Student: What surface does this nanobody cover on its target, a response regulator transcription factor from Bacteroidota?

The target sequence is: MKNKRSGEKILIIEDDRELNRNIKEALVAENMQVETVYDGLLAERILSKSQFDCILLDINLPGKNGFDLAKDFRTHNIATPILMISAFSELEDKVHGYEMGADDYITKPFYMRELILKINSLIKRSQNIPVDLQENEIIIAHY

The starting nanobody, numbered sequentially rather than by an antibody scheme, is: EVQLVESGGGVVQPGGSLRLSCVASRIDVSRRWMAWYRQTPGNQRDWLATILRLGTLVYADSVKGRFTVSRDNAKNTVYLQMNSLRPEDTALYYCRDLLHDYWGQGTLVTVSS

Co-folded model of the target and the binder:
């Protein structure tokens, strides 16, 4: 039998072990490939070595907070979707996440179905950005 | 070298409409987090609306339902359509590239009877 196409690859960056596991289990049930990390500095190292189709990023992390991690990641990668996860629901906190390069924001507590729908929407919209227009080929895309 | 140039400001009666433009150079607005702010004298710039890189639109409560942000990728331009304008909307309006913190020089909107 020919190999199945791999599912989308997701990185979960969340220090709450139980929540991280629950998210992982839900995403694996959706045929996604999931990596998990519990620390902002470890997450930064993983992101320097591996490519993902979507990043789930909690703001409150040991090592390096999620806002700083997103900002630093965006200096090198503007394409990979980032979904921020936070207990903070104020519009100001969401706007701050967007200023750091998040593509969407979900507040705790959330339904797993809502999370999955947001992940799928971000991946789909990211794939609909002109993929022929890589960051390093902007001049070609202009014409 | 990035430049953001706002235009379309002017004087309008209460209840009127204006469309602001922000023309970008040296960046591609279709791949950016682009936002509109406004400022009255003596105050900090207030965030109004953002068009996220992937197309999601976000608005401050004070303008939701009255203002619409959009972009035209062919013209490398971001727009702010402002409807049902009020005297308190009188301000200098700026566009901003959020991620790289580039700002335009602003365009003045005056709403007076």

Tutor: It covers a patch of helices and loops. The target offers nonpolar surface at Leu91, Val95 and Tyr98, charges at Arg74, Glu99, Asp103 and Arg125, and accessible loop backbone at Ile78 and Ala102. Every structure and effect here comes from computation, not measurement.

Student: What comes of L52A and L54F in CDR2, with L99I in CDR3?

Tutor: Together they are predicted to boost binding, and all three are kept. Binder Phe54 retains leucine's contacts with target Asp103, Arg125 and Ser126 and also reaches Leu122, plausibly because the ring covers more nonpolar surface. The small Ala52 still meets target Tyr98, while Ile99 gives up packing against target Arg74. Binder Thr56 also loses a hydrogen bond to target Arg125. No single change can take the credit.

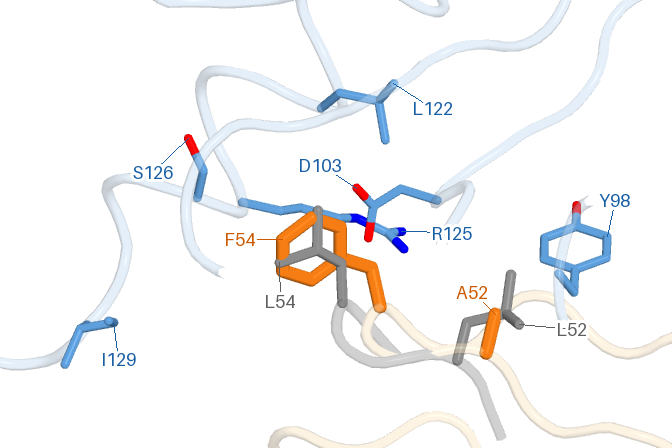
L54F and L52A near target Tyr98, Leu122 and Arg125, with old side chains gray, new ones orange and target residues blue. These views use one predicted model apiece and draw its polar contacts as dashes; the text counts only contacts that most of the models share.

Student: Building on that, what about R31L in CDR1 and H100F in CDR3?

Tutor: A boost in binding is predicted, making this the best design so far. Binder Leu31 rests against target Ile129, and Phe100 against target Ile78, where the old residues made only glancing contact. Nonpolar side chains probably suit those isoleucines better than polar ones. Binder Phe54 also gains contact with target Ile129.

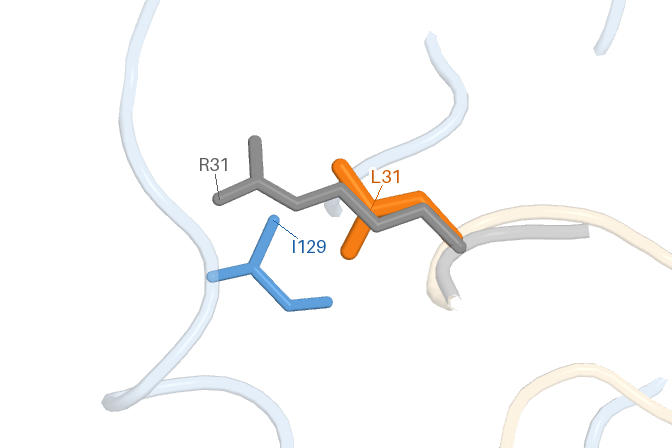
R31L beside target Ile129.

Student: How about W33V in CDR1, with R53Y and Y59I in CDR2?

Tutor: This variant is predicted to diminish binding greatly. It cannot be placed reliably, so only the old contacts offer clues. Binder Trp33 lies against target Arg74, Tyr98 and Gly101 and hydrogen bonds to the Ala102 backbone, while binder Arg53 forms a salt bridge with target Asp103. Valine lacks the large ring and tyrosine the charge, so either loss could matter.

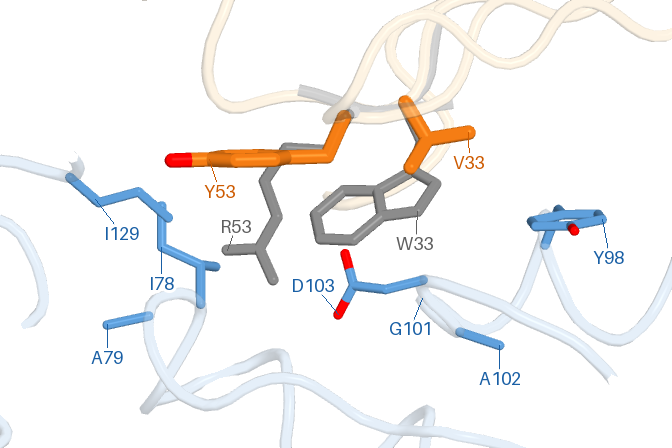
R53Y and W33V laid onto the earlier design's pose, near target Tyr98, Ala102 and Asp103.

Student: What do L98F and F100M do in CDR3?

Tutor: They are predicted to diminish binding and are dropped. Binder Phe98 keeps leucine's contact with target Glu99 and adds Tyr98, but binder Met100 loses the packing against target Ile78. That loss may outweigh the gain, or the ring may fit poorly at 98.

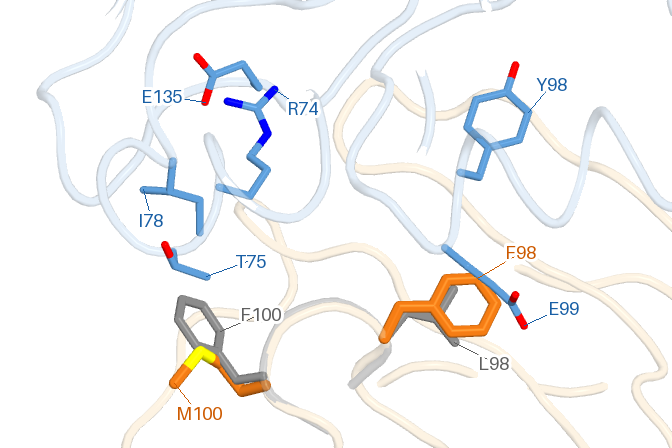
L98F and F100M with target Ile78, Tyr98 and Glu99.

Student: And R32S in CDR1, with T56R and L57E in CDR2?

Tutor: Predicted binding diminishes sharply, leaving no dependable pose. Beforehand, binder Thr56 sits against target Tyr98, whereas binder Arg32 only grazes the target and Leu57 has no lasting contact. A long, charged arginine may not fit where threonine does, though the other changes could contribute.

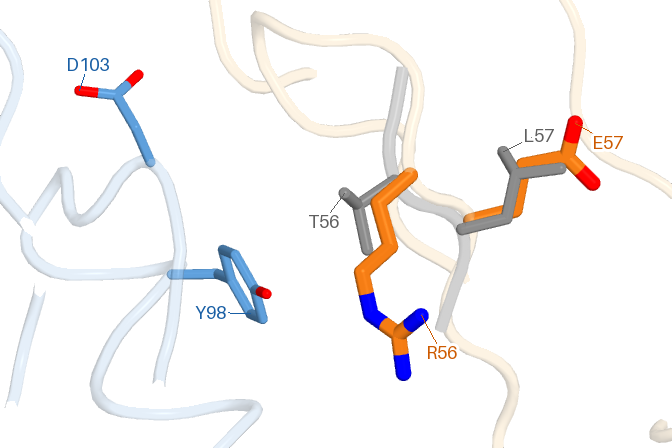
T56R and L57E laid onto the earlier design's pose, near target Tyr98 and Asp103.

Student: What happens with V58L alone, in CDR2?

Tutor: It is predicted to boost binding and joins the best design so far. Valine contacts target Tyr98, while leucine, one carbon larger, spans both Tyr98 and Val95. The extra reach probably covers more of this helix's nonpolar face.

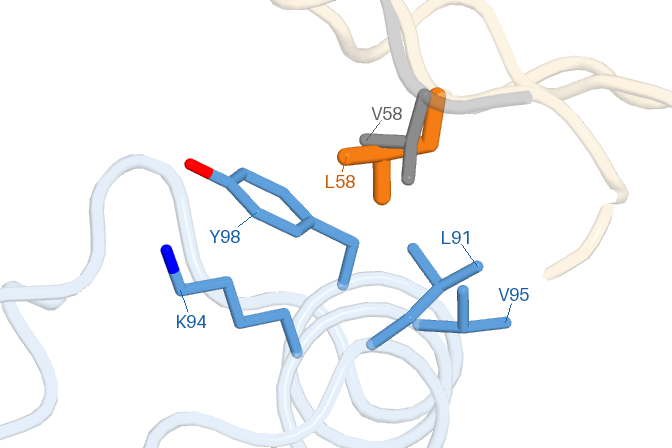
V58L with target Leu91, Lys94, Val95 and Tyr98.

Student: Suppose we add L31M and W33H in CDR1, and I99M in CDR3?

Tutor: That is predicted to diminish binding, so none is kept. Binder Met31 gains packing against target Ile129 and Leu133, and Met99 against target Ile78. Binder His33 preserves the hydrogen bond to target Ala102 and meets Tyr98 and Asp103, but loses tryptophan's packing against Arg74, Gly101 and Ala102. This suggests that the broad ring matters beyond its hydrogen bond.

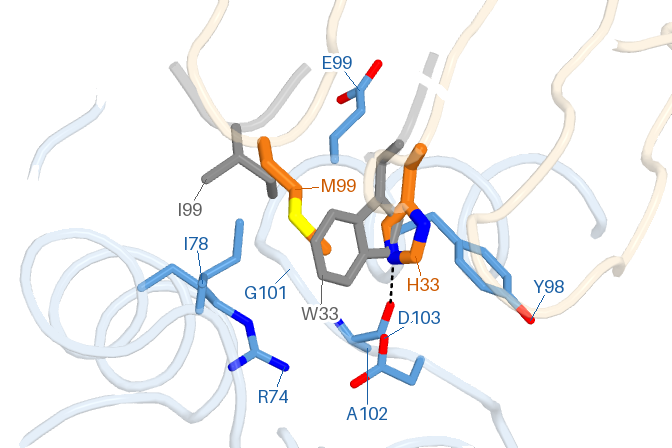
W33H and I99M with target Arg74, Ile78, Tyr98 and Ala102.

Student: How does L58F in CDR2 fare with F100Y in CDR3?

Tutor: Binding is predicted to diminish. Binder Phe58 keeps target Tyr98 but trades Val95 for Asp104 and Tyr105, and binder Tyr100 gains packing and a hydrogen bond to the backbone of target Ile138. The nanobody shifts, and its Trp33, Ala52 and Thr56 lose their packing against target Tyr98. The new contacts apparently do not compensate.

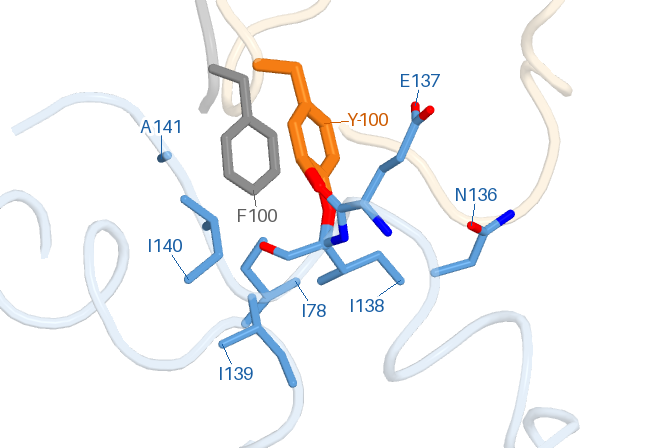
F100Y near target Ile78, Glu137 and Ile138.

Student: What about Y59A by itself, in CDR2?

Tutor: It is predicted to diminish binding. Both side chains only brush target Leu91, and binder Tyr37, in the framework, even gains a hydrogen bond to target Glu99. The contacts do not explain the result; perhaps Tyr59 supports the nanobody's own structure.

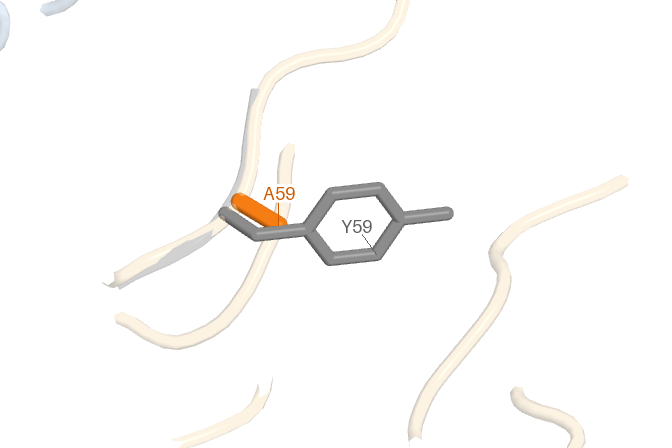
Y59A, with no target residue close enough to draw.

Student: And Y59G with the CDR3 changes L98V and F100W?

Tutor: These are predicted to diminish binding greatly. The pose moves, yet binder Val98 still meets target Glu99, and positions 59 and 100 remain marginal contacts. That hardly accounts for so large a drop. Glycine could loosen the backbone, or the bulky tryptophan could disturb CDR3.

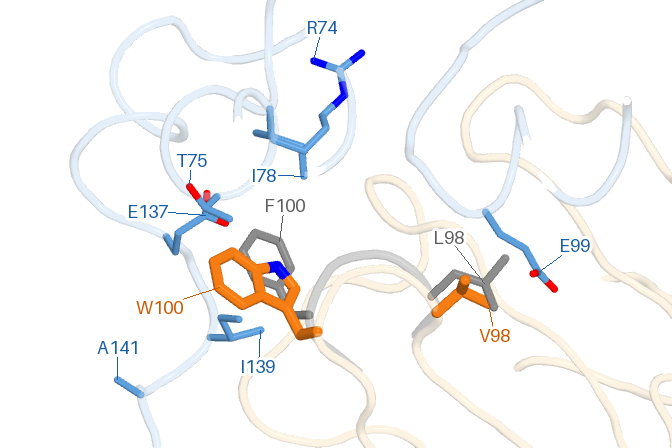
F100W and L98V with target Arg74, Thr75 and Glu99.

Student: What follows from I27S, Y59W and Y102H, one in each CDR?

Tutor: The prediction is diminished binding. Binder positions 27 and 102 make no stable contact before or after, and Trp59 only skims target Leu91, as tyrosine does. The effect may be indirect: the nanobody repositions, gaining contacts with target Lys94 and Arg74 while its Trp33 loses target Tyr98.

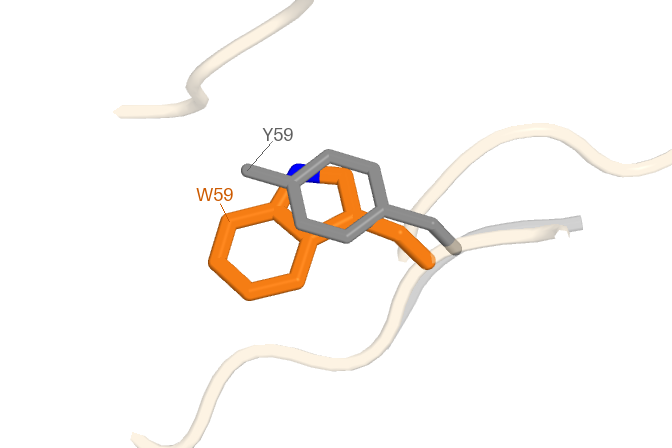
Y59W, with no target residue near enough to show.

Student: What does R53W do alone, in CDR2?

Tutor: That one change is predicted to diminish binding severely, and the placement becomes uncertain. Binder Arg53 pairs with target Asp103 and hydrogen bonds to the Ile78 backbone. Although it sits near the like charge of target Arg74, those polar interactions seem worth the cost, and a bulky, neutral tryptophan cannot supply the salt bridge.

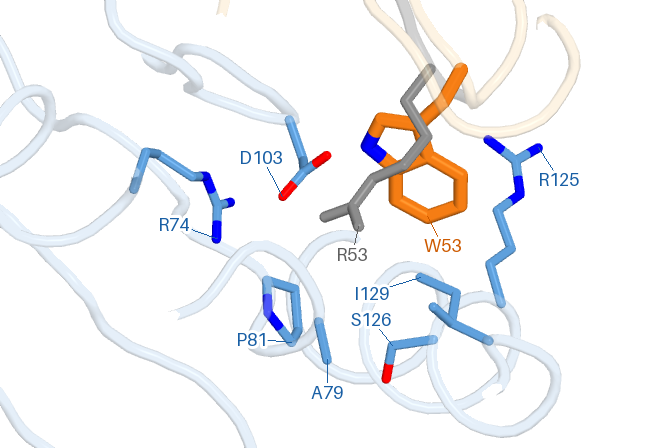
R53W laid onto the earlier design's pose, near target Arg74, Asp103 and Arg125.

Student: How about I27H in CDR1, with R96Y and F100Y in CDR3?

Tutor: Binding is predicted to diminish steeply. Binder Arg96 forms a salt bridge with target Glu99, whereas Tyr96 finds no steady partner. The pose shifts, and binder Trp33 comes away from target Tyr98. Positions 27 and 100 make little or no contact either way, so the lost charge pair is the likeliest cause, though it is not isolated.

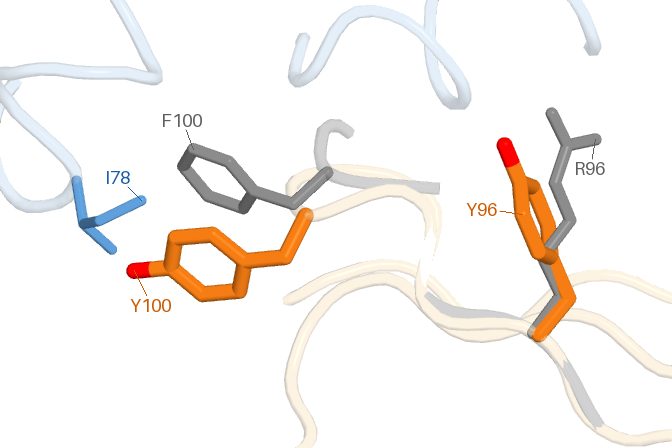
F100Y and R96Y with target Ile78, the old binder laid onto the new pose.

Student: And R26K in CDR1?

Tutor: It is predicted to leave binding essentially unchanged, so Arg26 stays. Arginine only grazes target Ile140, and lysine keeps the charge without any steady contact, as fits a peripheral position.

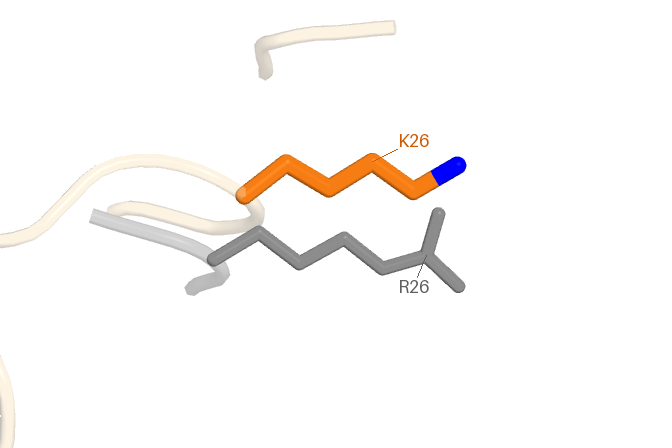
R26K, with no target residue close enough to draw.

Student: What about L31R in CDR1 with L58I in CDR2?

Tutor: The pair is predicted to diminish binding. Restoring binder Arg31 removes light contacts with target Ile129, Pro130 and Leu133, a nonpolar patch that probably prefers leucine. Binder Ile58 still reaches target Val95 and Tyr98, although its different branching may fit less well.

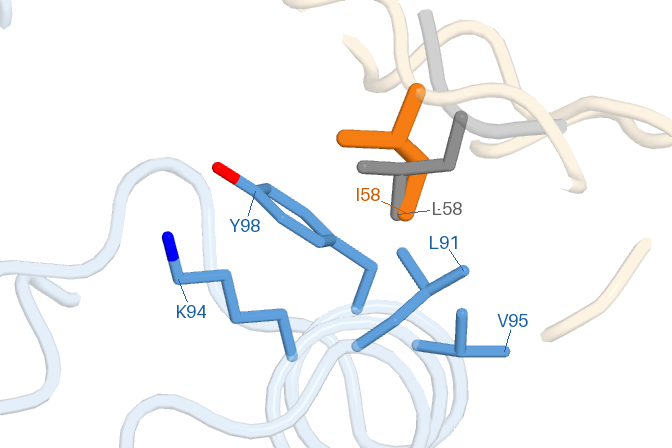
L58I with target Leu91, Lys94, Val95 and Tyr98.

Student: And if L58I comes with L98M in CDR3 instead?

Tutor: This too is predicted to diminish binding. Here binder Ile58 keeps target Tyr98 but loses Val95, while binder Met98 meets target Glu99 as leucine does. Both variants with Ile58 fall behind, hinting that branching next to the backbone suits this spot less, but neither tests it alone.

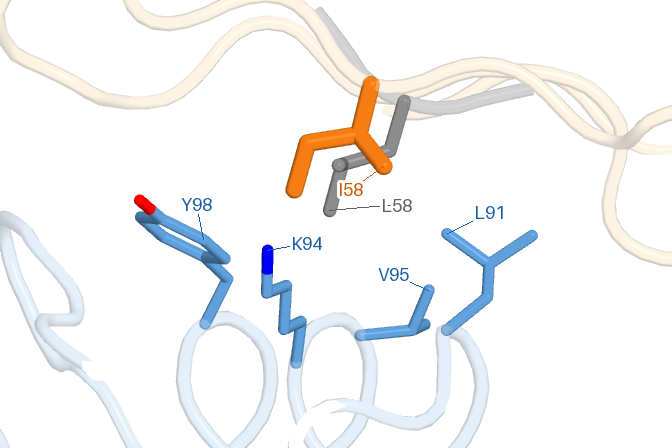
L58I beside target Val95 and Tyr98.

Student: What do R32S in CDR1 and T56R in CDR2 give without L57E?

Tutor: They are predicted to diminish binding greatly, again with no trustworthy pose, so the drop does not require L57E. Binder Arg32 has no stable target contact here, while Thr56 lies against target Tyr98. Crowding by Arg56 is plausible, but Arg32 might also help shape CDR1.

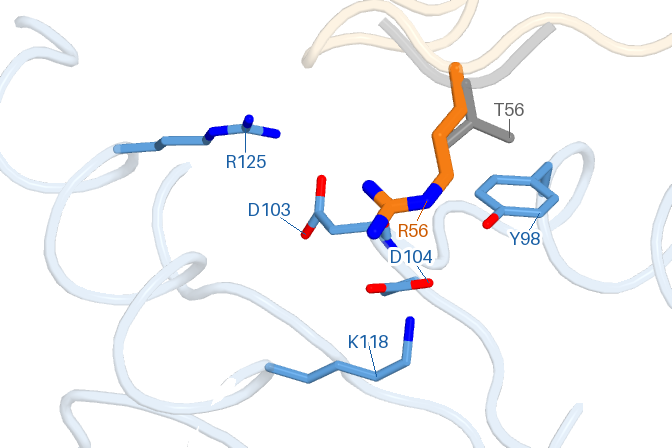
T56R laid onto the earlier design's pose, near target Tyr98, Asp103, Lys118 and Arg125.

Student: How do D28N and W33Y in CDR1 fare with T56N in CDR2?

Tutor: Predicted binding diminishes sharply, and the variant has no reliable placement. Binder Asp28 only brushes target Glu137, but Trp33 and Thr56 both lie against target Tyr98. Tyrosine may not reproduce tryptophan's coverage and hydrogen bond geometry, and asparagine lacks threonine's methyl group. Their effects cannot be separated.

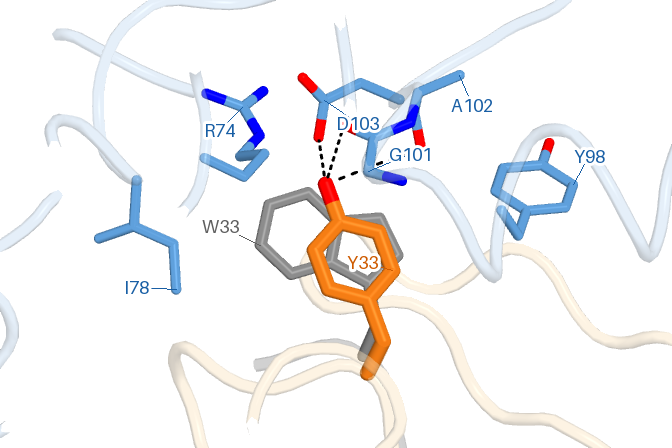
W33Y with target Arg74, Tyr98, Gly101 and Ala102.

Student: Which design comes out best overall?

Tutor: The one combining R31L, L52A, L54F, V58L, L99I and H100F. It is predicted to bind far better than the start, with a confidently modelled interface.

Its sequence is: EVQLVESGGGVVQPGGSLRLSCVASRIDVSLRWMAWYRQTPGNQRDWLATIARFGTLLYADSVKGRFTVSRDNAKNTVYLQMNSLRPEDTALYYCRDLIFDYWGQGTLVTVSS

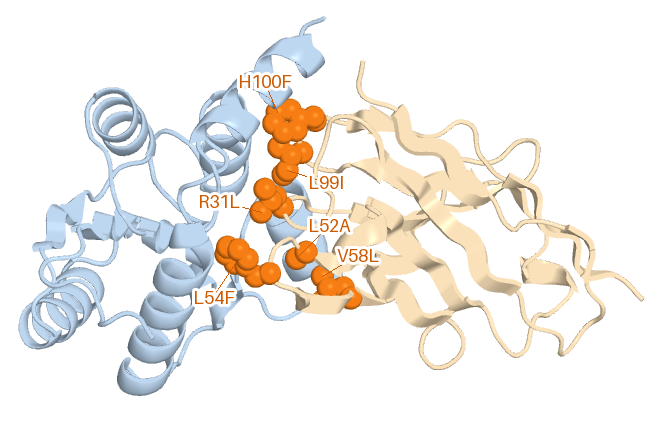
The whole final complex, with the target pale blue, the binder pale orange and side chains that differ from the start as orange spheres.

Student: So what does this target want from a binder?

Tutor: The predictions favor close packing around target Tyr98, supplied by a broad tryptophan at binder position 33, compact alanine and threonine at 52 and 56, and leucine at 58. That leucine, the only gain shown by a lone change, joins the binder's framework Trp47 on target Val95. They also favor two salt bridges, binder Arg53 to target Asp103 and binder Arg96 to target Glu99, with binder Leu98 alongside the latter.

Nonpolar side chains are favored at binder positions 54, 31 and 100, facing target Leu122, Ile129 and Ile78 respectively, though that evidence comes from combined changes and the last two contacts end up light.

The predictions argue against replacing binder Arg53, or Tyr59 despite its scant contact. Less directly, they discourage shrinking Trp33, removing the charge at 96, or putting arginine at 56. Extra contacts elsewhere do not appear to pay when the packing around target Tyr98 and its neighboring loop is disturbed.